Side-chain replacements in a minibinder against an Enterobacterales universal stress protein

The target is a universal stress protein from Enterobacterales.

Target sequence: MYKTILVPIDLSEDNMSRLVIPHVEHFAKQEDAHIHFLAVLPPLSSFYGMGSLPVGHYPSETDRLRHAEAGLRQVAASFNLPDDRVDCHVAIGAPRDRILEQAQSIAADLIIVASHRPDITTYLLGSTAASVVRHATSAVLVIR

Starting sequence of the 64-residue minibinder: SPIKVVLIPDEDGSEFLLSVYPNGKAIIRVRKVKGGKVRYFTKTFDATTEDDVDILRYYMKLLK

The two are predicted to dock like this:
Amino acid sequence: MYKTILVPIDLSEDNMSRLVIPHVEHFAKQEDAHIHFLAVLPPLSSFYGMGSLPVGHYPSETDRLRHAEAGLRQVAASFNLPDDRVDCHVAIGAPRDRILEQAQSIAADLIIVASHRPDITTYLLGSTAASVVRHATSAVLVIR
Amino acid sequence: SPIKVVLIPDEDGSEFLLSVYPNGKAIIRVRKVKGGKVRYFTKTFDATTEDDVDILRYYMKLLK
Repeated sequence: MYKTILVPIDLSEDNMSRLVIPHVEHFAKQEDAHIHFLAVLPPLSSFYGMGSLPVGHYPSETDRLRHAEAGLRQVAASFNLPDDRVDCHVAIGAPRDRILEQAQSIAADLIIVASHRPDITTYLLGSTAASVVRHATSAVLVIR
Repeated sequence: SPIKVVLIPDEDGSEFLLSVYPNGKAIIRVRKVKGGKVRYFTKTFDATTEDDVDILRYYMKLLK
């Protein structure tokens, strides 16, 4: 049914990433789906501020992407998936925009997003999940 | 065939399903588990004149 699945991962929220594991494993094993993980990092401008570090001591964009890719690959390894069915992608920007762009780029037919946050009481979609649901041109599975 | 499908399962066995079709017809189906009992709710609407995400959020809040 679904053959190309995008799974956005928030590397800062480990518990939310774990919620999607059984669903992603189901599609990869039962439907032989190709799983694309995506981590989205905030722009370096989010680190500018009150710091006193010299210019050369801020992490380079290349270093940030390299560390995020390694972290994303470690998260992907916690999914029991065939190696030839997994790709990892890293992007910098707003999660909503990068998720939708990546879904188009890989021609995803399903996006699996986690929406549960500790400070959301009931039945509300988080801002990223709501934006994905609103703008996606594919199926969306929202895990809460 | 629908052009948008959104499934939102909940931990208590409840789930929300939104389907939107090419002609703009949209269907929200809810399976709600409360006190060990299962209740079903269905809402059909025109997604070309009403916002499907806003309608979904409304029923997610209403049928808690």

All structures and binding outcomes described here are computational predictions, and none has been measured in an experiment.

Round 1 makes the replacement Asp54Tyr in the binder's helix. The starting design, which is the first incumbent, has no reliable placement on the target, so Asp54 has no assignable contacts. Adding Asp54Tyr to the binder is predicted to make binding weaker. The variant cannot be placed reliably either, which leaves the result without a structural explanation, and the starting design is kept.

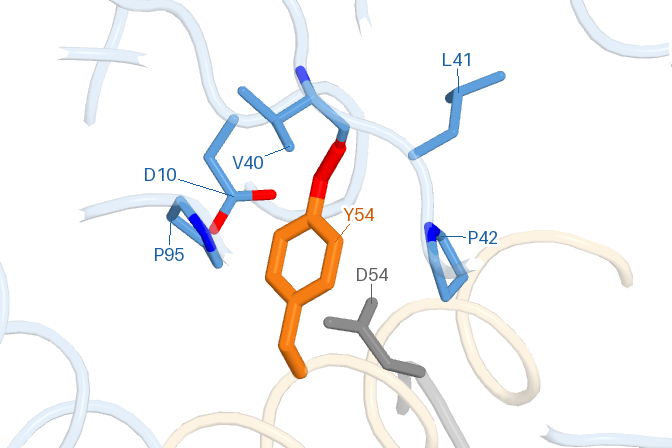
Asp54Tyr, with the old binder overlaid on the new pose, showing the old side chain in gray, the new one in orange, and target Asp10, Val40, Leu41, Pro42 and Pro95 in blue. The close-ups each come from a single predicted structure, whose polar contacts are dashed; only those that persist from model to model count as bonds in the text.

Round 2 tests Pro9Ile in the binder's first strand, where the proline likewise has no defined partners. For this variant, the predicted strength of binding grows greatly. The binder now takes a definite position, with Ile9 resting against target Leu141 and Ile143 and forming backbone hydrogen bonds with target Val142 and Arg144. Proline lacks an amide hydrogen and fits poorly in a regular strand, so its removal probably allows the two strands to pair, while the branched isoleucine covers a hydrophobic patch. The Pro9Ile variant becomes the incumbent.

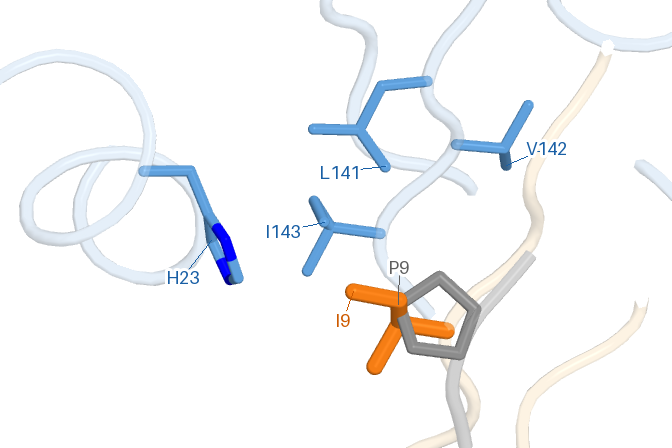
Pro9Ile beside target His23, Leu141, Val142 and Ile143.

Round 3 introduces Lys4Leu near the start of the same strand. In the incumbent, Lys4 hydrogen-bonds to the backbone of target Val133 and Arg134. With Lys4Leu, the binder is expected to hold the target far more loosely, and it no longer settles in a dependable position. These target residues lie near the end of a helix, where exposed carbonyl groups suit a positively charged donor, and leucine presumably fails because it cannot serve as one.

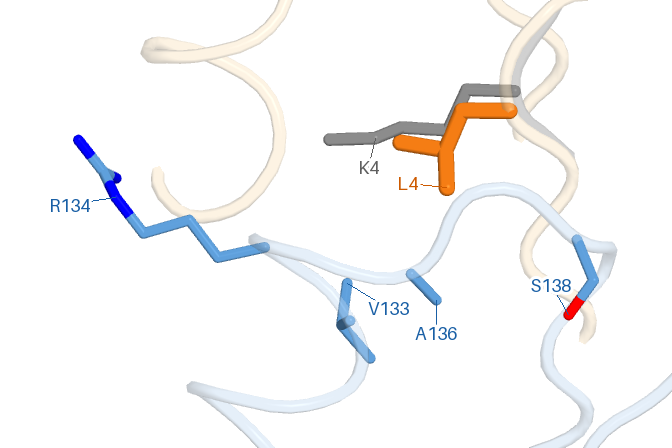
Lys4Leu with target Val133, Arg134, Ala136 and Ser138.

Round 4 combines Asp10Leu+Asp54Ser. Binder Asp10, in the first strand, forms a salt bridge with target Arg144, and binder Asp54 forms another with target Arg134. The variant's affinity is estimated to be much lower than that of the incumbent. No trustworthy binding arrangement remains. Removing acidic partners from both arginines is a plausible cause, although the effect cannot be divided between the two replacements.

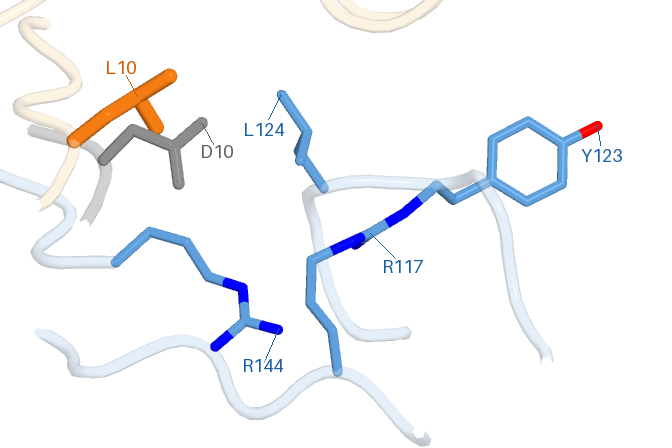
Asp10Leu with target Arg117, Tyr123, Leu124 and Arg144.

Round 5 tests Lys4Ile, again replacing the lysine that bonds to the backbone of target Val133 and Arg134. For this binder, Lys4Ile is predicted to hinder binding severely. The binder's placement once more becomes uncertain. Isoleucine is well suited to strands, so the loss probably reflects the missing amino group more than any strain on the binder's backbone. The incumbent still carries only Pro9Ile.

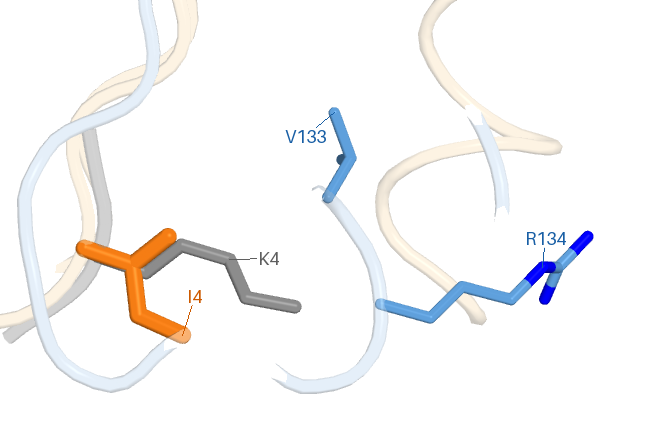
Lys4Ile beside target Val133 and Arg134.

Round 6 reverses a charge in the binder's helix with Arg57Glu. The existing arginine lies near target Arg134, which is also positive. Adding Arg57Glu is expected to make binding tighter. Glu57 lies against target Leu124 and accepts a hydrogen bond from the backbone of target Leu125, while binder Val53 gains contact with target Ala130. Relief of the repulsion, together with the new hydrogen bond, likely lets the helix seat better. Arg57Glu joins Pro9Ile in the incumbent.

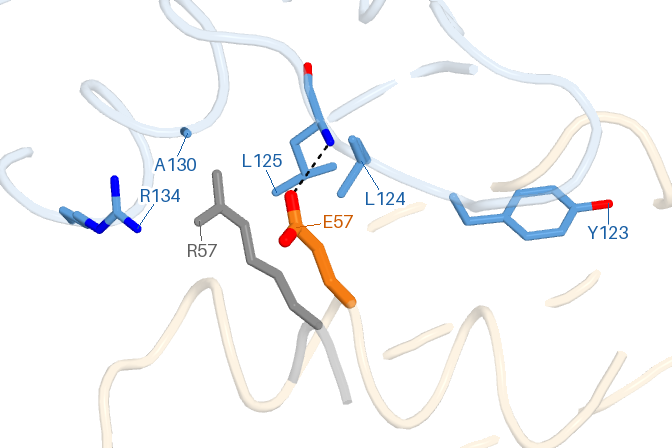
Arg57Glu among target Tyr123, Leu124, Leu125, Ala130 and Arg134.

Round 7 applies Ile8Thr+Ile9Arg to the first strand. Binder Ile8 contacts target Leu125, Val142 and Arg144, and binder Ile9 covers target Leu141 and Ile143 while pairing with the target's backbone. For this variant, the computed strength of binding shrinks sharply. Thr8 no longer reaches Leu125, whereas Arg9 keeps the earlier contacts and adds a hydrogen bond to target His23. Binder Asp10 also comes to rest against Arg144. These additions apparently do not offset the cost of putting polar groups on hydrophobic surfaces, though neither replacement is tested alone.

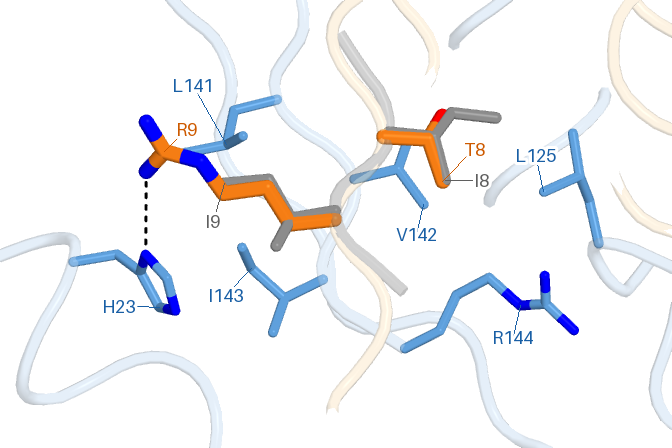
Ile8Thr+Ile9Arg with target His23, Leu125 and Leu141 through Arg144.

Round 8 tests Leu7Tyr. This strand leucine makes backbone hydrogen bonds with target Val140 and Val142 and leans on target Leu141. With Leu7Tyr, the modelled binder holds the target more loosely. Tyr7 preserves those interactions, but binder Val6 loses contact with target Val140, and binder Ile8 with target Leu125. The larger ring may shift the strand enough to disturb its neighbors, and Leu7 is retained.

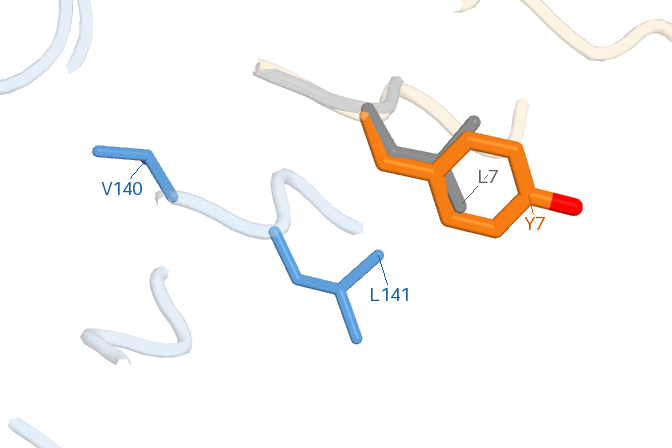
Leu7Tyr beside target Val140 and Leu141.

Round 9 places Lys64Phe at the binder's C-terminus, where the lysine lies against target Tyr123. The variant's affinity is estimated to be close to that of the incumbent. Phe64 finds no lasting partner on the target, and binder Val53 loses its contact with target Ala130. The terminal lysine's contact therefore seems to contribute little. The incumbent is unchanged.

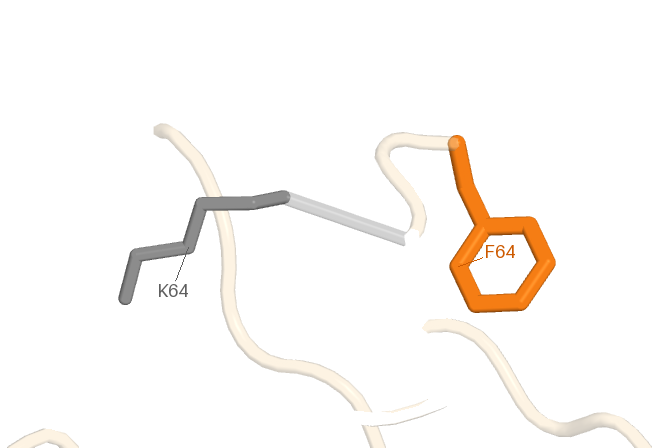
Lys64Phe, with the old binder overlaid on the new pose and no target residue near enough to be drawn.

Round 10 introduces Lys4Glu, reversing the charge of the side chain that bonds to the backbone of target Val133 and Arg134. For this binder, Lys4Glu is predicted to hinder binding strongly. Glu4 only grazes Val133, and binder Val6, Val53 and Met60 lose their respective contacts with target Val140, Ala130 and Tyr123. A carboxylate cannot donate a hydrogen bond to a carbonyl, and the spread of the losses suggests that Lys4 helps position the whole binder.

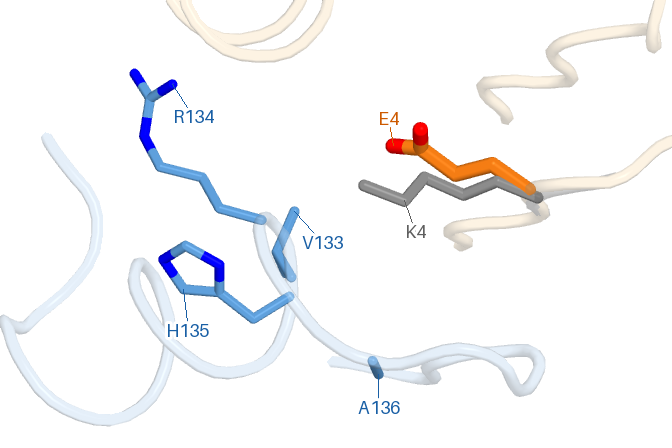
Lys4Glu with target Val133, Arg134, His135 and Ala136.

Round 11 combines Lys4Val+Asp52Glu. Lys4 has the same bonds to the target's backbone, while Asp52, in the binder's helix, makes only marginal contact with target Val133. Adding this pair is expected to make binding much weaker. Neither new residue stays in contact with the target, and binder Val53 and Met60 again part from target Ala130 and Tyr123. The other replacements at position 4 point to the missing lysine as the likely cause, but a contribution from Asp52Glu cannot be excluded.

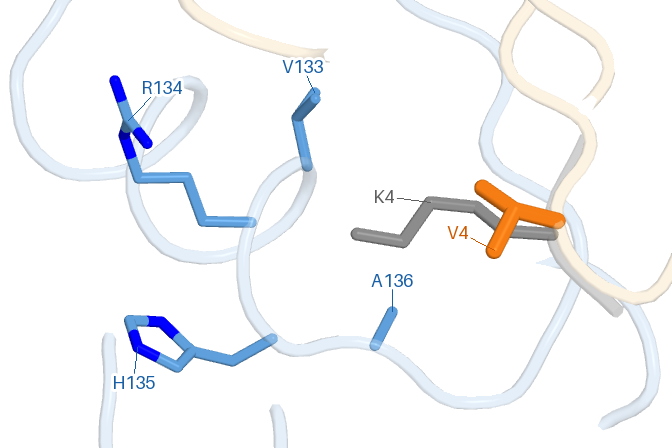
Lys4Val with target Val133, Arg134, His135 and Ala136.

Round 12 tests Glu11Arg in the loop after the binder's first strand. Glu11 forms a salt bridge with target Arg117 and a backbone hydrogen bond with target Arg144. For this variant, the predicted strength of binding persists at about the same level. Arg11 gives up the salt bridge but keeps the backbone pairing, lies against target Pro118 and Arg144, and adds a hydrogen bond to the backbone of Arg144. The exchanged contacts may balance, or the salt bridge may be worth little. The replacement is not carried forward.

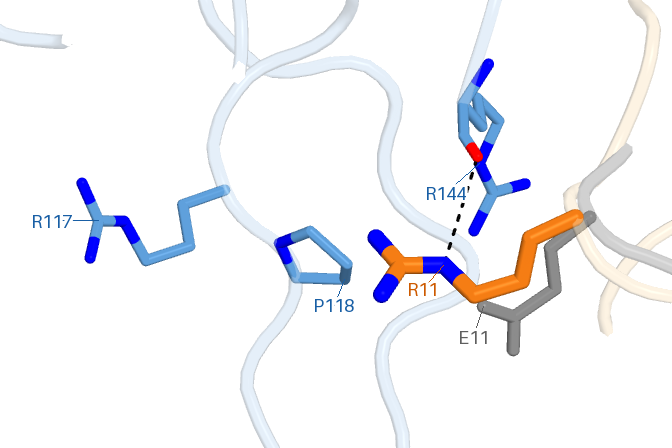
Glu11Arg near target Arg117, Pro118 and Arg144.

Round 13 makes the replacement Asp10Pro, at the strand position that forms a salt bridge with target Arg144. With Asp10Pro, the binder is predicted to hold the target far more loosely. Pro10 scarcely reaches Arg144, and binder Met60 loses its own contact with that arginine. Both the lost charge and the backbone restriction imposed by proline could contribute. The result agrees with round 4, which also removes this acid.

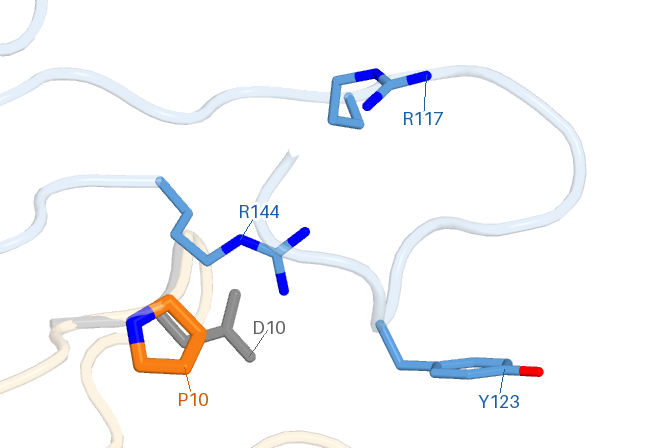
Asp10Pro with target Arg117, Tyr123 and Arg144.

Round 14 applies Asp52Ala+Lys64Ala. Binder Asp52 just brushes target Val133, and binder Lys64 rests on target Tyr123. The variant's affinity is estimated to be higher than that of the incumbent. Ala52 remains at the fringe of Val133, and Ala64 makes no consistent contact. Elsewhere, binder Lys4 gains a hydrogen bond to the backbone of target Ala136, binder Val5 meets target Ala139, and binder Glu57 bonds to the backbone of target Leu124, while binder Met60 leaves target Tyr123 and Leu125. The benefit thus appears indirect, perhaps a small reseating of the binder, and cannot be assigned to either alanine. Both enter the incumbent.

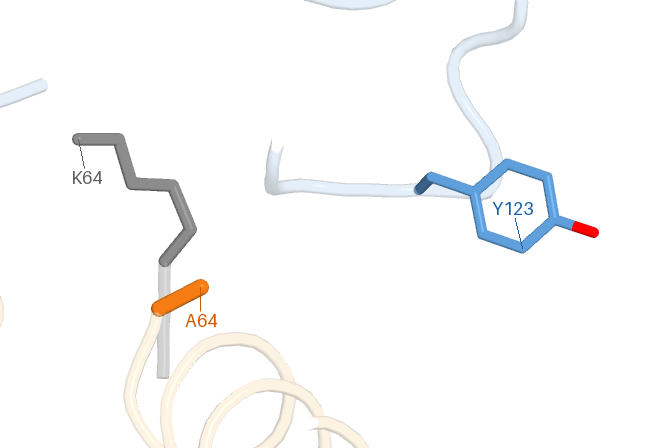
Lys64Ala and target Tyr123.

Round 15 tests Glu11Val. In the new incumbent, Glu11 has only a glancing contact with target Arg144. For this binder, Glu11Val is computed to hinder binding. Val11 makes a backbone hydrogen bond with Arg144, and binder Asp10 settles against the same residue. Target Arg134 gains salt bridges with binder Asp54 and Glu57 but loses both its salt bridge and its packing with binder Asp51, and binder Val6 separates from target Val140. This mixture of gains and losses does not clearly explain the outcome. Glu11 stays.

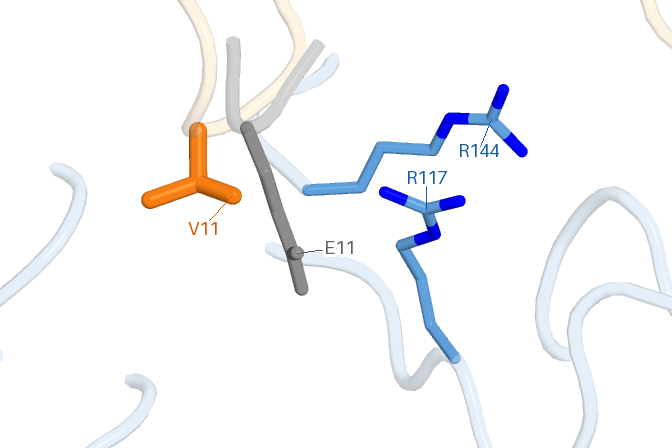
Glu11Val near target Arg117 and Arg144.

Round 16 introduces Val5Met in the first strand, where the valine touches target Ala139 and pairs through its backbone with target Val140. Adding Val5Met is expected to leave binding about the same. Met5 keeps the backbone hydrogen bond and loses the contact with Ala139, which suggests that the main chain matters more here than the side chain. The incumbent keeps Val5.

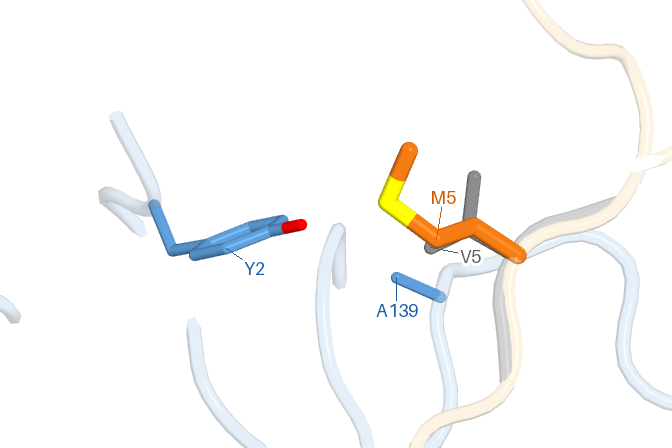
Val5Met with target Tyr2 and Ala139.

Round 17 tests Glu11Lys, replacing the loop glutamate that lightly touches target Arg144. For this variant, the modelled strength of binding is essentially maintained. Lys11 makes similarly slight contact with Arg144. Taken with round 12, this suggests that position 11 accepts a long, charged side chain of either sign, even though the short, branched valine is disfavored. The replacement is not adopted.

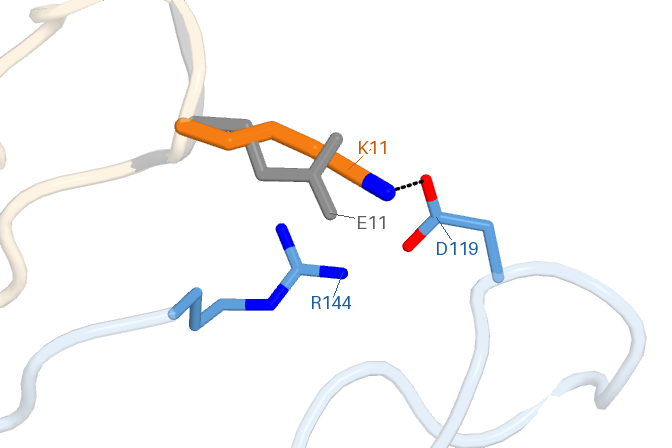
Glu11Lys near target Asp119 and Arg144.

Round 18 applies Asp10Glu to the strand aspartate that forms a salt bridge with target Arg144. With Asp10Glu, the binder is predicted to hold the target much as the incumbent does. Glu10 only skims Arg144, and binder Lys61 loses contact with target Leu124. The close salt bridge is therefore apparently dispensable. Since glutamate is tolerated while the variants containing proline or leucine here fare poorly, a negative charge in the vicinity may be enough, although those variants also alter the backbone or a second site. The incumbent stands.

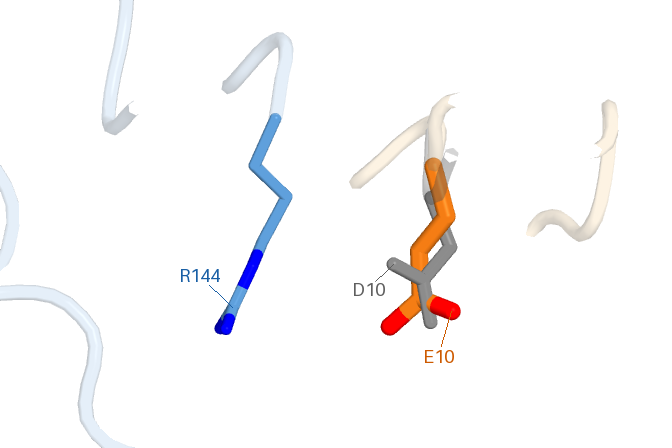
Asp10Glu beside target Arg144.

The best design overall is the incumbent from round 14, which carries Pro9Ile+Asp52Ala+Arg57Glu+Lys64Ala. It is predicted to bind far better than the starting design, and its interface is modelled with confidence.

Final sequence: SPIKVVLIIDEDGSEFLLSVYPNGKAIIRVRKVKGGKVRYFTKTFDATTEDAVDILEYYMKLLA

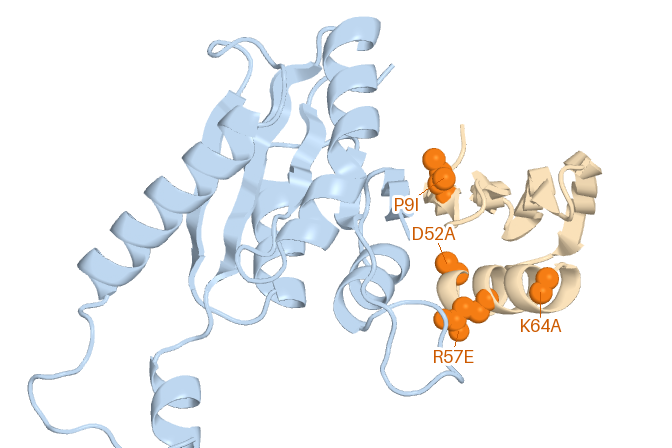
The whole final complex, with the target in pale blue, the binder in pale orange, and the side chains that differ from the start as orange spheres.

The predictions favor a binder whose first strand pairs with the target segment from Val140 to Arg144, through backbone hydrogen bonds at binder positions 5, 7 and 9. Medium-sized aliphatic side chains suit this strand. Binder Val6 meets target Val133 and Val140, Leu7 meets target Leu141, Ile8 meets target Leu125, Val142 and Arg144, and Ile9 meets target Leu141 and Ile143. Charged residues flank this stretch. Lysine is favored at binder position 4, where it bonds to the backbone of target Val133 and Ala136, and either aspartate or glutamate at position 10, near target Arg144.

The binder's helix and the loop before it supply the rest of the modelled interface. Binder Asp51 forms a salt bridge with target Arg134, and binder Val53 sits among target Leu125, Ala130, Val133 and Arg134. Binder Met60 and Lys61 both lie against target Leu124, the former also reaching target Arg144 and the latter the backbone of target Thr122. None of these four is varied, so their best side chains remain unknown. At binder position 57, the predictions favor glutamate, which bonds to the backbone of target Leu124 and Leu125, and they favor alanines at positions 52 and 64 as a pair. Position 5 tolerates methionine, and position 11 a long side chain of either charge.

The predictions argue against proline at binder position 9 or 10, a hydrophobic or acidic residue in place of Lys4, a bulky tyrosine at position 7, and valine at position 11. They also disfavor making positions 8 and 9 polar together, removing the acids at positions 10 and 54 together, and placing arginine at position 57 next to target Arg134.